Target, a DUF192 domain-containing protein from Bacillales (possibly one domain of it): MQLVIRETREVVASEVKEAYTFAKRLKGLMFTGRLPEWTAIHLAPCTSVHTFFMKYAIDVVHMDDQSMVTGVETGLKPGKLGKKFRGTHSIVELPAGTAAKTTLVPGQILVFEKGEI

Starting design, an 84-residue minibinder: MERPRRALIYLMSDKDGIFSKLPEKKKEKLEKIFEFLLSFYDFDDIESDEDEEDVEEIIDEMYDELRKNPGDIEQMIEFVRENQ

Here is the predicted structure of the unmutated complex.
């Protein structure tokens, strides 16, 4: 699975880890050494995040129940509480700096697609 | 609002009666971890034995990290309180 901005067709992540169970959402990226470039984790349902027990910074993308971006928080450092955005239903976490390398902004639709080989 | 902390402790950690035998300082740290988790997560979503076991492992890992850095738990709770 890859994550793509519908409006621009830009690939935000080439691999998406799914955290759709309570335990997977709870664990998230805690205790890990890094998130590989172009790898995302999708936490659903989820309305906010924290970075306690994390070892690196991340970019945090909030989405509503129609996968419209409701907010983007860049460079959230370890040991912090993430911002809240109205309407959030799920969250995608990306390596820090990914949002700056893309055209990702609130109002866009994110699509989870099978990657082209 | 209601904090189902004790229900969570019962469901997740005491299958062998171990939690009730812990030193008071360790119990206190686990309770603060549970309070933190309850502020962020909807524990109505724990509906499988597999999920329960995975959560117990995650809590053990959290405890081990906080043992190394004992001041971090108070910082964590303070941040959650401020954010509501």
């Amino acid at each position: 699975m890859q994550l793509v901005i519908r409006e621009t067709r830009e690939v935000v992540a080439s691999e998406v880890k799914e955290a759709y169970t309570f335990a997977k959402r709870l664990k998230g990226l805690m205790f890990t050494g890094r998130l590989p470039e172009w790898t995302a984790i999708h936490l659903a349902p989820c309305t906010s995040v924290h970075t306690f027990f994390m070892k690196y910074a991340i970019d945090v993308v909030h989405m509503d129940d129609q996968s419209m971006v409701t907010g983007v928080e860049t460079g959230l450092k370890p040991g912090k509480l993430g911002k809240k955005f109205r309407g959030t239903h799920s969250i995608v976490e990306l390596p820090a700096g990914t949002a700056a390398k893309t055209t990702l902004v609130p109002g866009q639709i994110l699509v989870f697609e099978k990657g082209e080989i | 609002m209601e904090r189902p902390r004790r229900a969570l402790i019962y469901l997740m950690s005491d299958k062998d009666g171990i939690f009730s035998k812990l030193p008071e300082k360790k119990k206190e740290k686990l309770e603060k971890i549970f309070e933190f988790l309850l502020s962020f997560y909807d524990f109505d979503d724990i509906e499988s034995d597999e999920d329960e076991e995975d959560v117990e492992e995650i809590i053990d890992e959290m405890y081990d990290e906080l043992r190394k850095n004992p001041g971090d738990i108070e910082q964590m709770i303070e941040f959650v309180r401020e954010n509501q």

The site combined a target helix carrying Phe22, Ala23, Leu26 and Lys27 with loops presenting Met30, Phe31, His50, Phe52, Phe53 and Leu81. The binder covered this largely hydrophobic surface with helices 2, 3 and 4 and the loop after helix 2. All structures and binding changes described here were computational predictions, not experimental observations.

## Design 1

I46L, E61M and M76W together lowered predicted affinity relative to the starting design. Binder Ile46 had touched target Phe22, binder Glu61 target Phe31, and binder Met76 target Phe52 and Phe53. The variant could not be placed reliably, and no single change could be blamed.

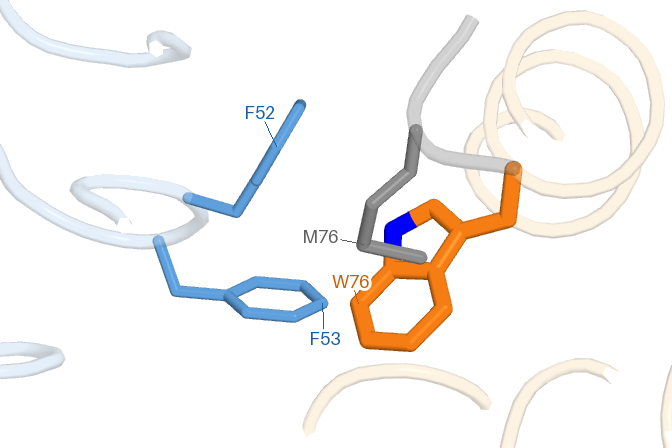
M76W near target Phe52 and Phe53, overlaid on the earlier pose, with the old side chain gray, the new one orange and target residues blue. Throughout, dashed lines are the polar contacts of just the one model drawn; a bond that most other predictions lack is treated as absent in the text.

## Design 2

With F43V alone, computed binding went down. Phe43, in the binder loop after helix 2, had rested against target Phe22. No dependable pose emerged, but a short valine may have been a poor substitute for that aromatic contact.

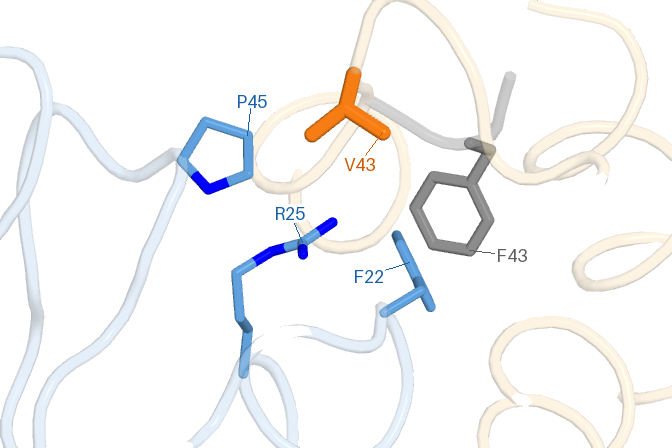
F43V overlaid on the earlier pose, with target Phe22, Arg25 and Pro45.

## Design 3

V55T was disfavored by the calculation. Val55 in binder helix 3 had sat among target Phe22, Ala23 and Leu26. Threonine swaps a methyl for a hydroxyl, which may have been costly in those nonpolar surroundings, although its own position remained uncertain.

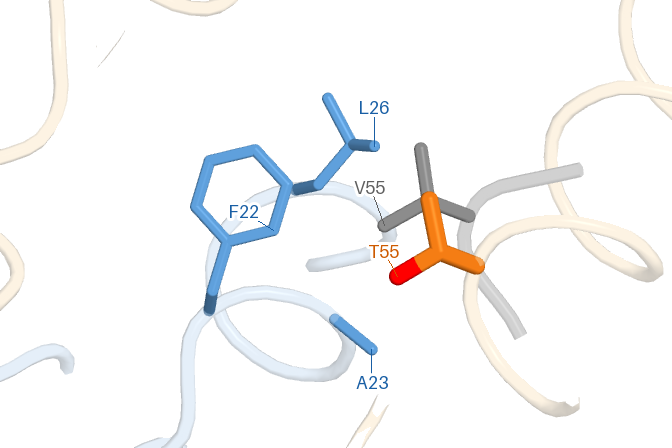
V55T with target Phe22, Ala23 and Leu26.

## Design 4

Predicted affinity fell with F40R, I58F and L66T. Binder Phe40 had met target His50 and Leu81, binder Ile58 the target helix, and binder Leu66 target Phe53. Adding charge, bulk and polarity at these hydrophobic positions offered several possible causes, with no trustworthy pose to distinguish them.

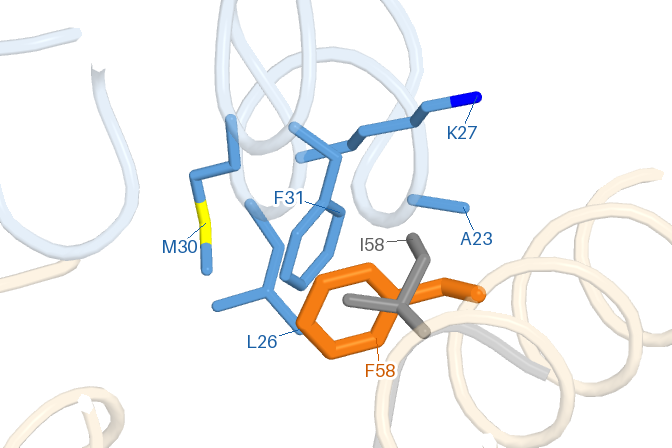
I58F with target Ala23, Leu26, Lys27, Met30 and Phe31.

## Design 5

I46V with E65G was computed to be unfavorable, so the starting design remained the running best. Binder Ile46 had contacted target Phe22, and binder Glu65 target Phe31 and Phe53. The new arrangement was uncertain; both changes removed packing surface, and glycine may also have loosened helix 3.

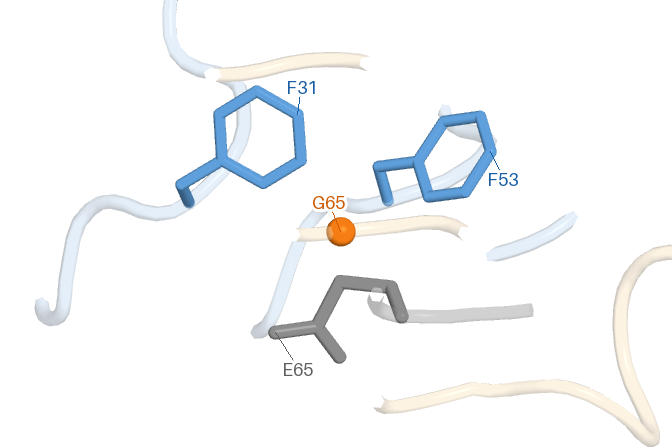
E65G overlaid on the earlier pose, with target Phe31 and Phe53.

## Design 6

D16A and M76Y raised predicted affinity, and both were carried forward in a new running best. In binder helix 4, Tyr76 kept methionine's contacts with target Phe52 and Phe53 and added a hydrogen bond to the Phe53 backbone. Binder Phe36 also reached target Leu81 and binder Leu37 target Phe53, while binder Phe40 left target His50.

Binder loop position 16 had no persistent target contact before or after. Tyrosine, offering both a ring and a hydroxyl to an aromatic patch, seemed the likelier contributor, but it was not tested alone.

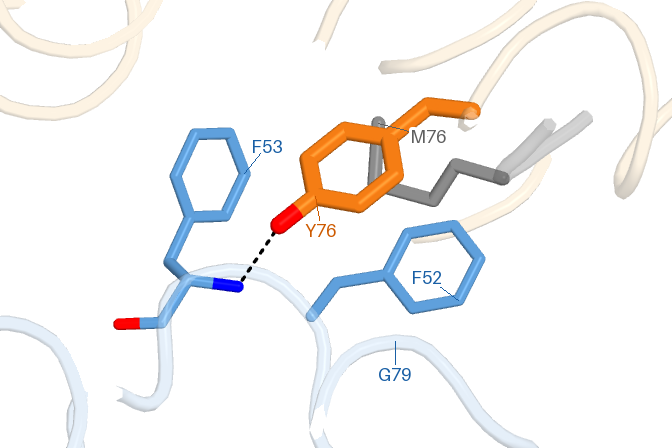
M76Y with target Phe52, Phe53 and Gly79, the old binder overlaid on the new pose.

## Design 7

I46V, now on its own, sent computed binding down. Binder Ile46 had leaned on target Phe22, and the shortened variant had no reliable placement. This suggested that the loop needed isoleucine's reach or shape there.

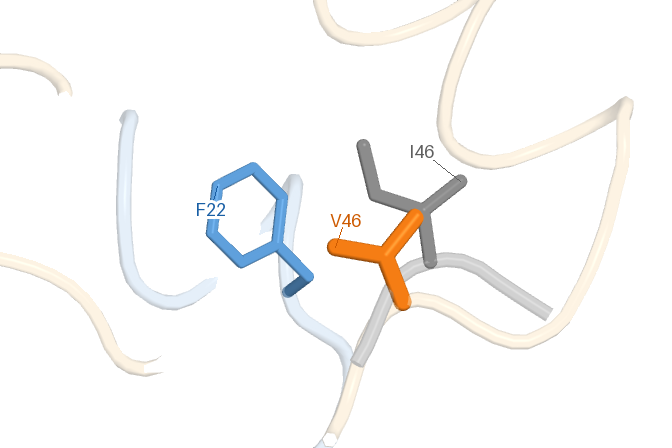
I46V beside target Phe22.

## Design 8

L37K, D42P and L66I were strongly disfavored by the calculation. Binder Leu37 had nestled against target His50, Phe52 and Phe53, binder Asp42 had grazed target Phe22, and binder Leu66 had met target Phe53. Burying lysine among those rings was a plausible penalty, but the pose was unresolved, and proline or the branched isoleucine could also have strained the backbone.

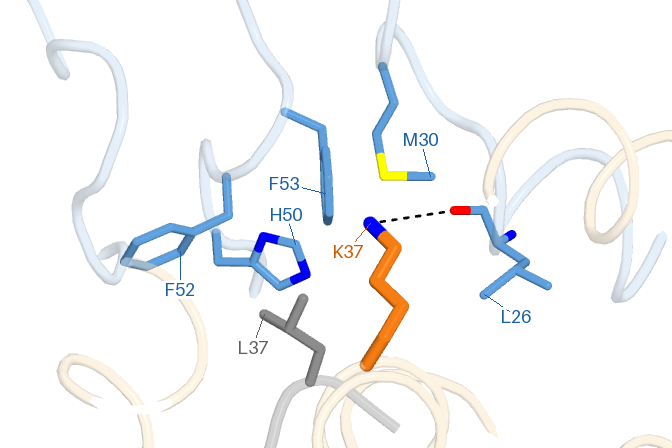
L37K with target Leu26, Met30, His50, Phe52 and Phe53.

## Design 9

F40L left predicted affinity about the same and was not kept. In binder helix 2, Leu40 preserved the contact with target Leu81 and added one with target His50. An aliphatic side chain apparently served about as well as a ring.

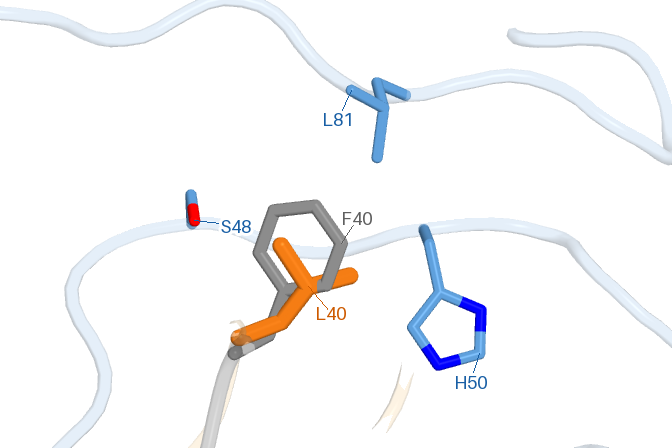
F40L with target Ser48, His50 and Leu81.

## Design 10

Computed binding went up sharply with F79I, which became part of the running best. Phe79 in binder helix 4 had touched target Phe52, Lys80 and Leu81; isoleucine retained Phe52 and Leu81. Elsewhere, binder Leu38 gained target Leu26, and binder Phe40 gained target Ser48 and Val49. Binder Tyr41 lost its packing against target His50, and binder Asp51 lost its hold on target Ala23.

The smaller hydrophobe may have let neighboring helix 2 settle differently, since the local contacts alone did not explain so large a gain.

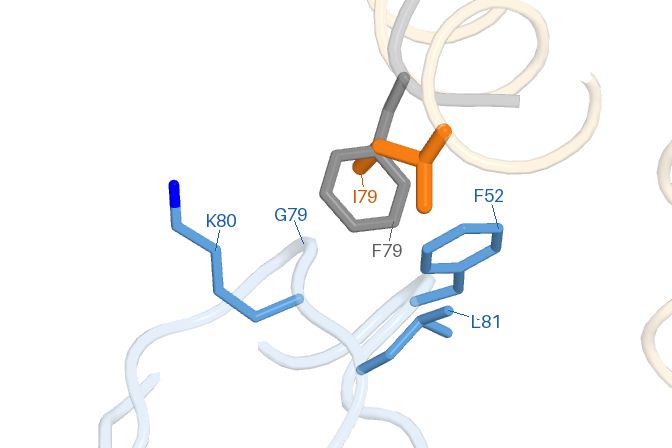
F79I with target Phe52, Gly79, Lys80 and Leu81.

## Design 11

The calculation disfavored L37I with Y76L. Binder Ile37 kept the same target partners, His50, Phe52 and Phe53. Binder Leu76 retained target Phe52 but lost both the packing and the backbone hydrogen bond with Phe53. That loss was the more evident explanation, though the changes were not separated.

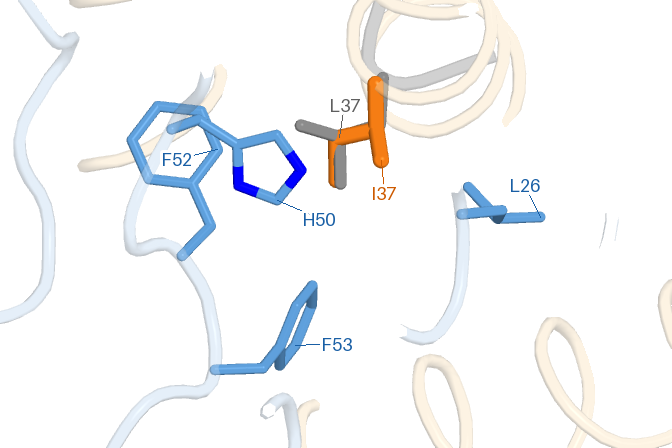
L37I with target Leu26, His50, Phe52 and Phe53.

## Design 12

Predicted affinity fell with F43L, D45E and I79S. Binder Leu43 still touched target Phe22, and binder Glu45 traded a marginal contact with target Pro45 for a salt bridge to target Arg25. Binder Ser79 kept target Phe52 and hydrogen-bonded to the target Gly79 backbone, but gave up Leu81. Binder Leu38 also left target Leu26. The new polar bonds may not have repaid the lost hydrophobic packing.

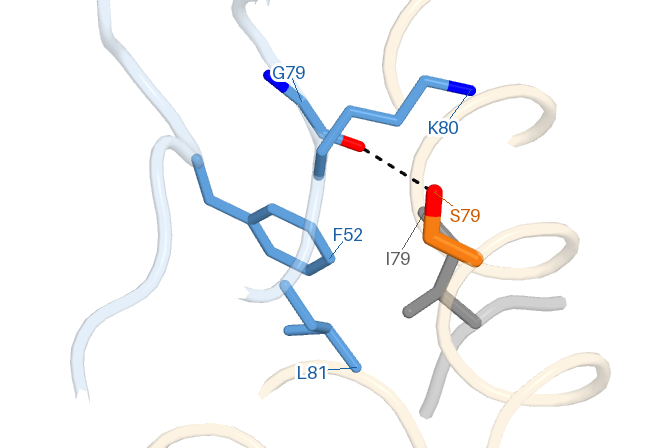
I79S with target Phe52, Gly79, Lys80 and Leu81.

## Design 13

L8F, D45A and E65L were computed to be highly unfavorable. Position 8 in binder helix 1 stayed off the interface, binder Ala45 only brushed target Phe22 and Arg25, and binder Leu65 kept target Phe31 and Phe53. These contacts did not account for the drop; disturbance of the binder's own fold was one possibility.

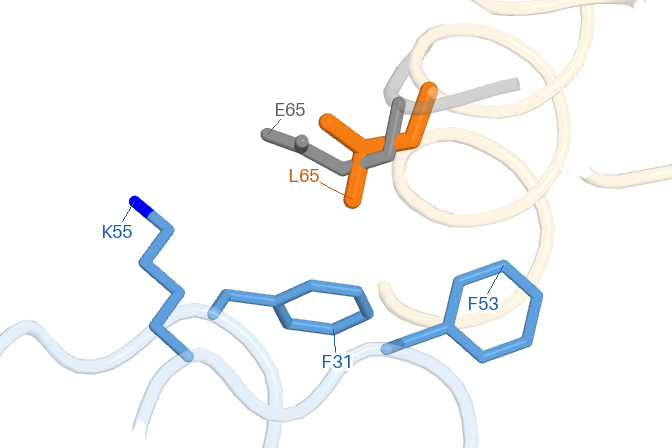
E65L with target Phe31, Phe53 and Lys55.

## Design 14

F40L, D44G and V55T were favored by the calculation, and all entered the running best. Binder Leu40 kept target Val49 and His50 while releasing Ser48 and Leu81. Binder Thr55 kept target Phe22 but not Ala23, and binder position 44 made no lasting contact either way. Nearby, binder Tyr41 regained target His50 and formed a hydrogen bond from its backbone to target Arg25, while binder Asp42 replaced binder Phe43 against target Phe22.

On earlier backgrounds, F40L alone had been neutral and V55T alone unfavorable. Glycine may have freed the loop to rearrange, and position 55, already away from target Leu26, may have become more tolerant of a hydroxyl. Neither idea was tested separately.

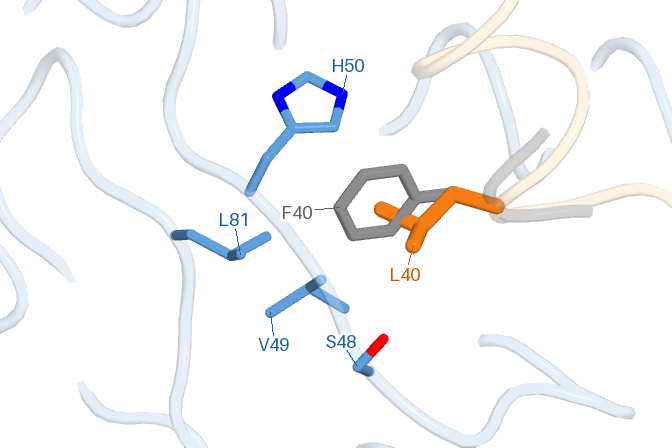
F40L with target Ser48, Val49, His50 and Leu81.

## Design 15

With S48T, predicted affinity fell steeply. Neither residue at this binder loop position engaged the target consistently. However, binder Tyr41 lost its backbone bond to target Arg25 and its contact with target Cys46, hydrogen-bonding to target His50 instead, and binder Phe43 displaced Asp42 at target Phe22. The added methyl may have acted indirectly, undoing the loop's new arrangement.

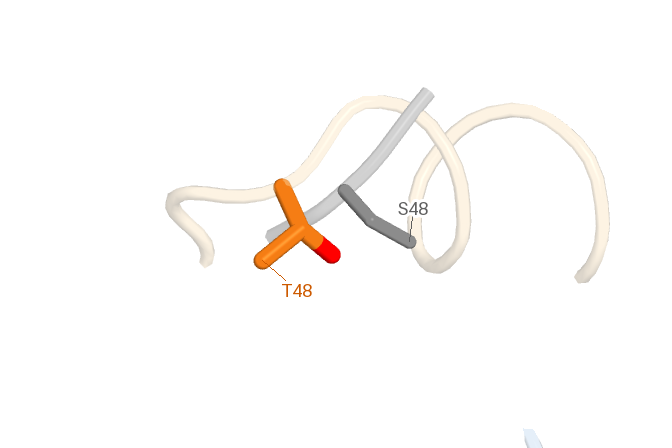
S48T, with no target residue near enough to draw.

## Design 16

Computed binding went down with D42G, F43V and D45S. In the binder loop, Gly42 only skimmed target Phe22, and Val43 lost phenylalanine's contacts with target Pro45, Cys46 and Thr47. Binder Ser45 made a hydrogen bond to target Arg25 where aspartate had by now formed a salt bridge. Trimming these side chains together probably left the loop too little grip.

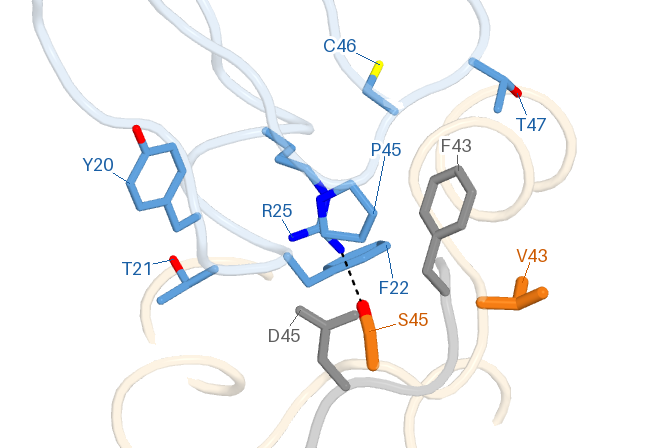
D45S and F43V with target Tyr20, Thr21, Phe22, Arg25, Pro45, Cys46 and Thr47.

## Design 17

G17A with D42G was computed to be unfavorable. Binder position 17 remained off the interface, while binder Gly42 kept little of aspartate's contact with target Phe22. Binder Phe43, although unchanged, lost target Pro45, Cys46 and Thr47, suggesting that Asp42 had helped position its neighbor. An effect of G17A could not be excluded.

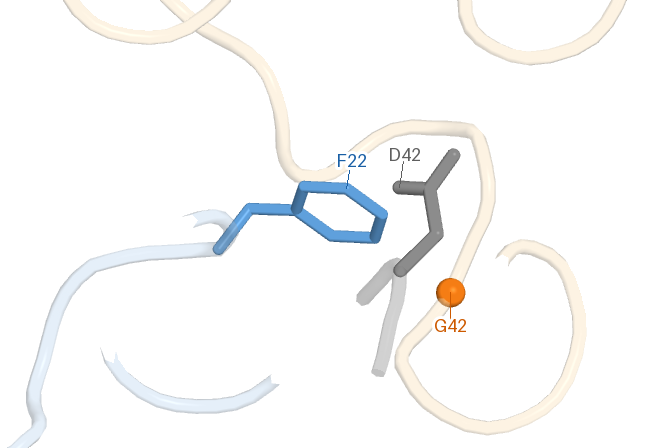
D42G beside target Phe22.

## Design 18

Q75E lowered predicted affinity greatly. Gln75 in binder helix 4 had hydrogen-bonded to the backbone of target Gly79, whereas glutamate found no stable partner. The pose shifted: among other rearrangements, binder Phe36 moved from target Leu81 to Phe52, and binder Leu37 left target His50 and Phe52 for Met30. Glutamate lacks the amide's hydrogen-bond donor, so the change probably removed an anchor.

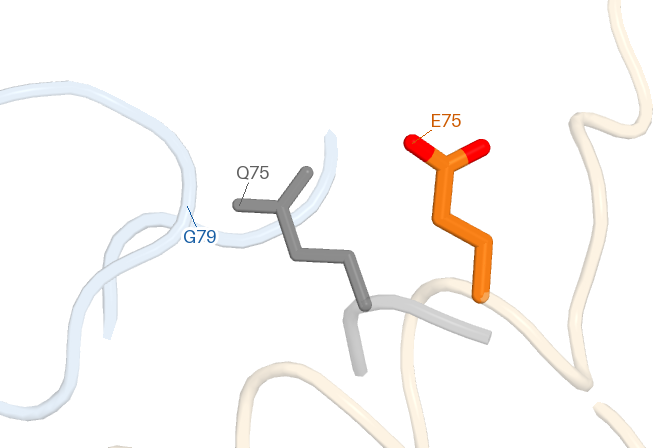
Q75E beside target Gly79.

## The final design

Design 14 was the overall best, with predicted binding far better than that of the start. It carried D16A, F40L, D44G, V55T, M76Y and F79I.

Final sequence: MERPRRALIYLMSDKAGIFSKLPEKKKEKLEKIFEFLLSLYDFGDIESDEDEEDTEEIIDEMYDELRKNPGDIEQYIEIVRENQ

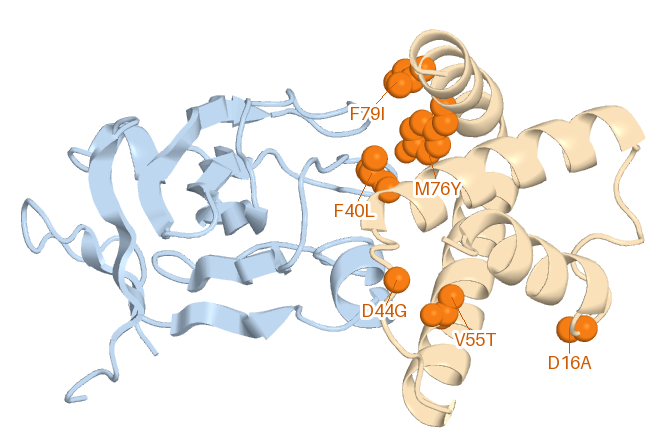
The final complex, with the target pale blue, the binder pale orange and side chains that differ from the start as orange spheres.

## What the target wanted

The predictions favored hydrophobic coverage of target Phe52, Phe53 and Leu81, supported by hydrogen bonds to the nearby backbone. On binder helix 4, single changes gave clear evidence for isoleucine over phenylalanine at 79 and glutamine over glutamate at 75. Tyrosine was preferred at 76, though only in combined changes.

On binder helix 2, the favored design placed Leu37 against target His50 and Phe52, and Tyr41 between the target helix and His50; position 40 accepted leucine or phenylalanine. On helix 3, binder Ile58 covered the target helix, while Met62, Glu65 and Leu66 together covered target Met30, Phe31 and Phe53. Near target Phe22 and Arg25, the calculation favored a binder loop with Asp42, Phe43, a flexible Gly44, an acidic Asp45, Ile46 and a small Ser48.

The predictions argued against valine at binder positions 43 or 46 and threonine at 48, and, less directly, against positive charge at 37 or 40, glycine at 42 and serine at 79. Threonine at 55 was favored only in combination. An added salt bridge did not guarantee better computed binding, and a residue away from the target was not necessarily safe to change.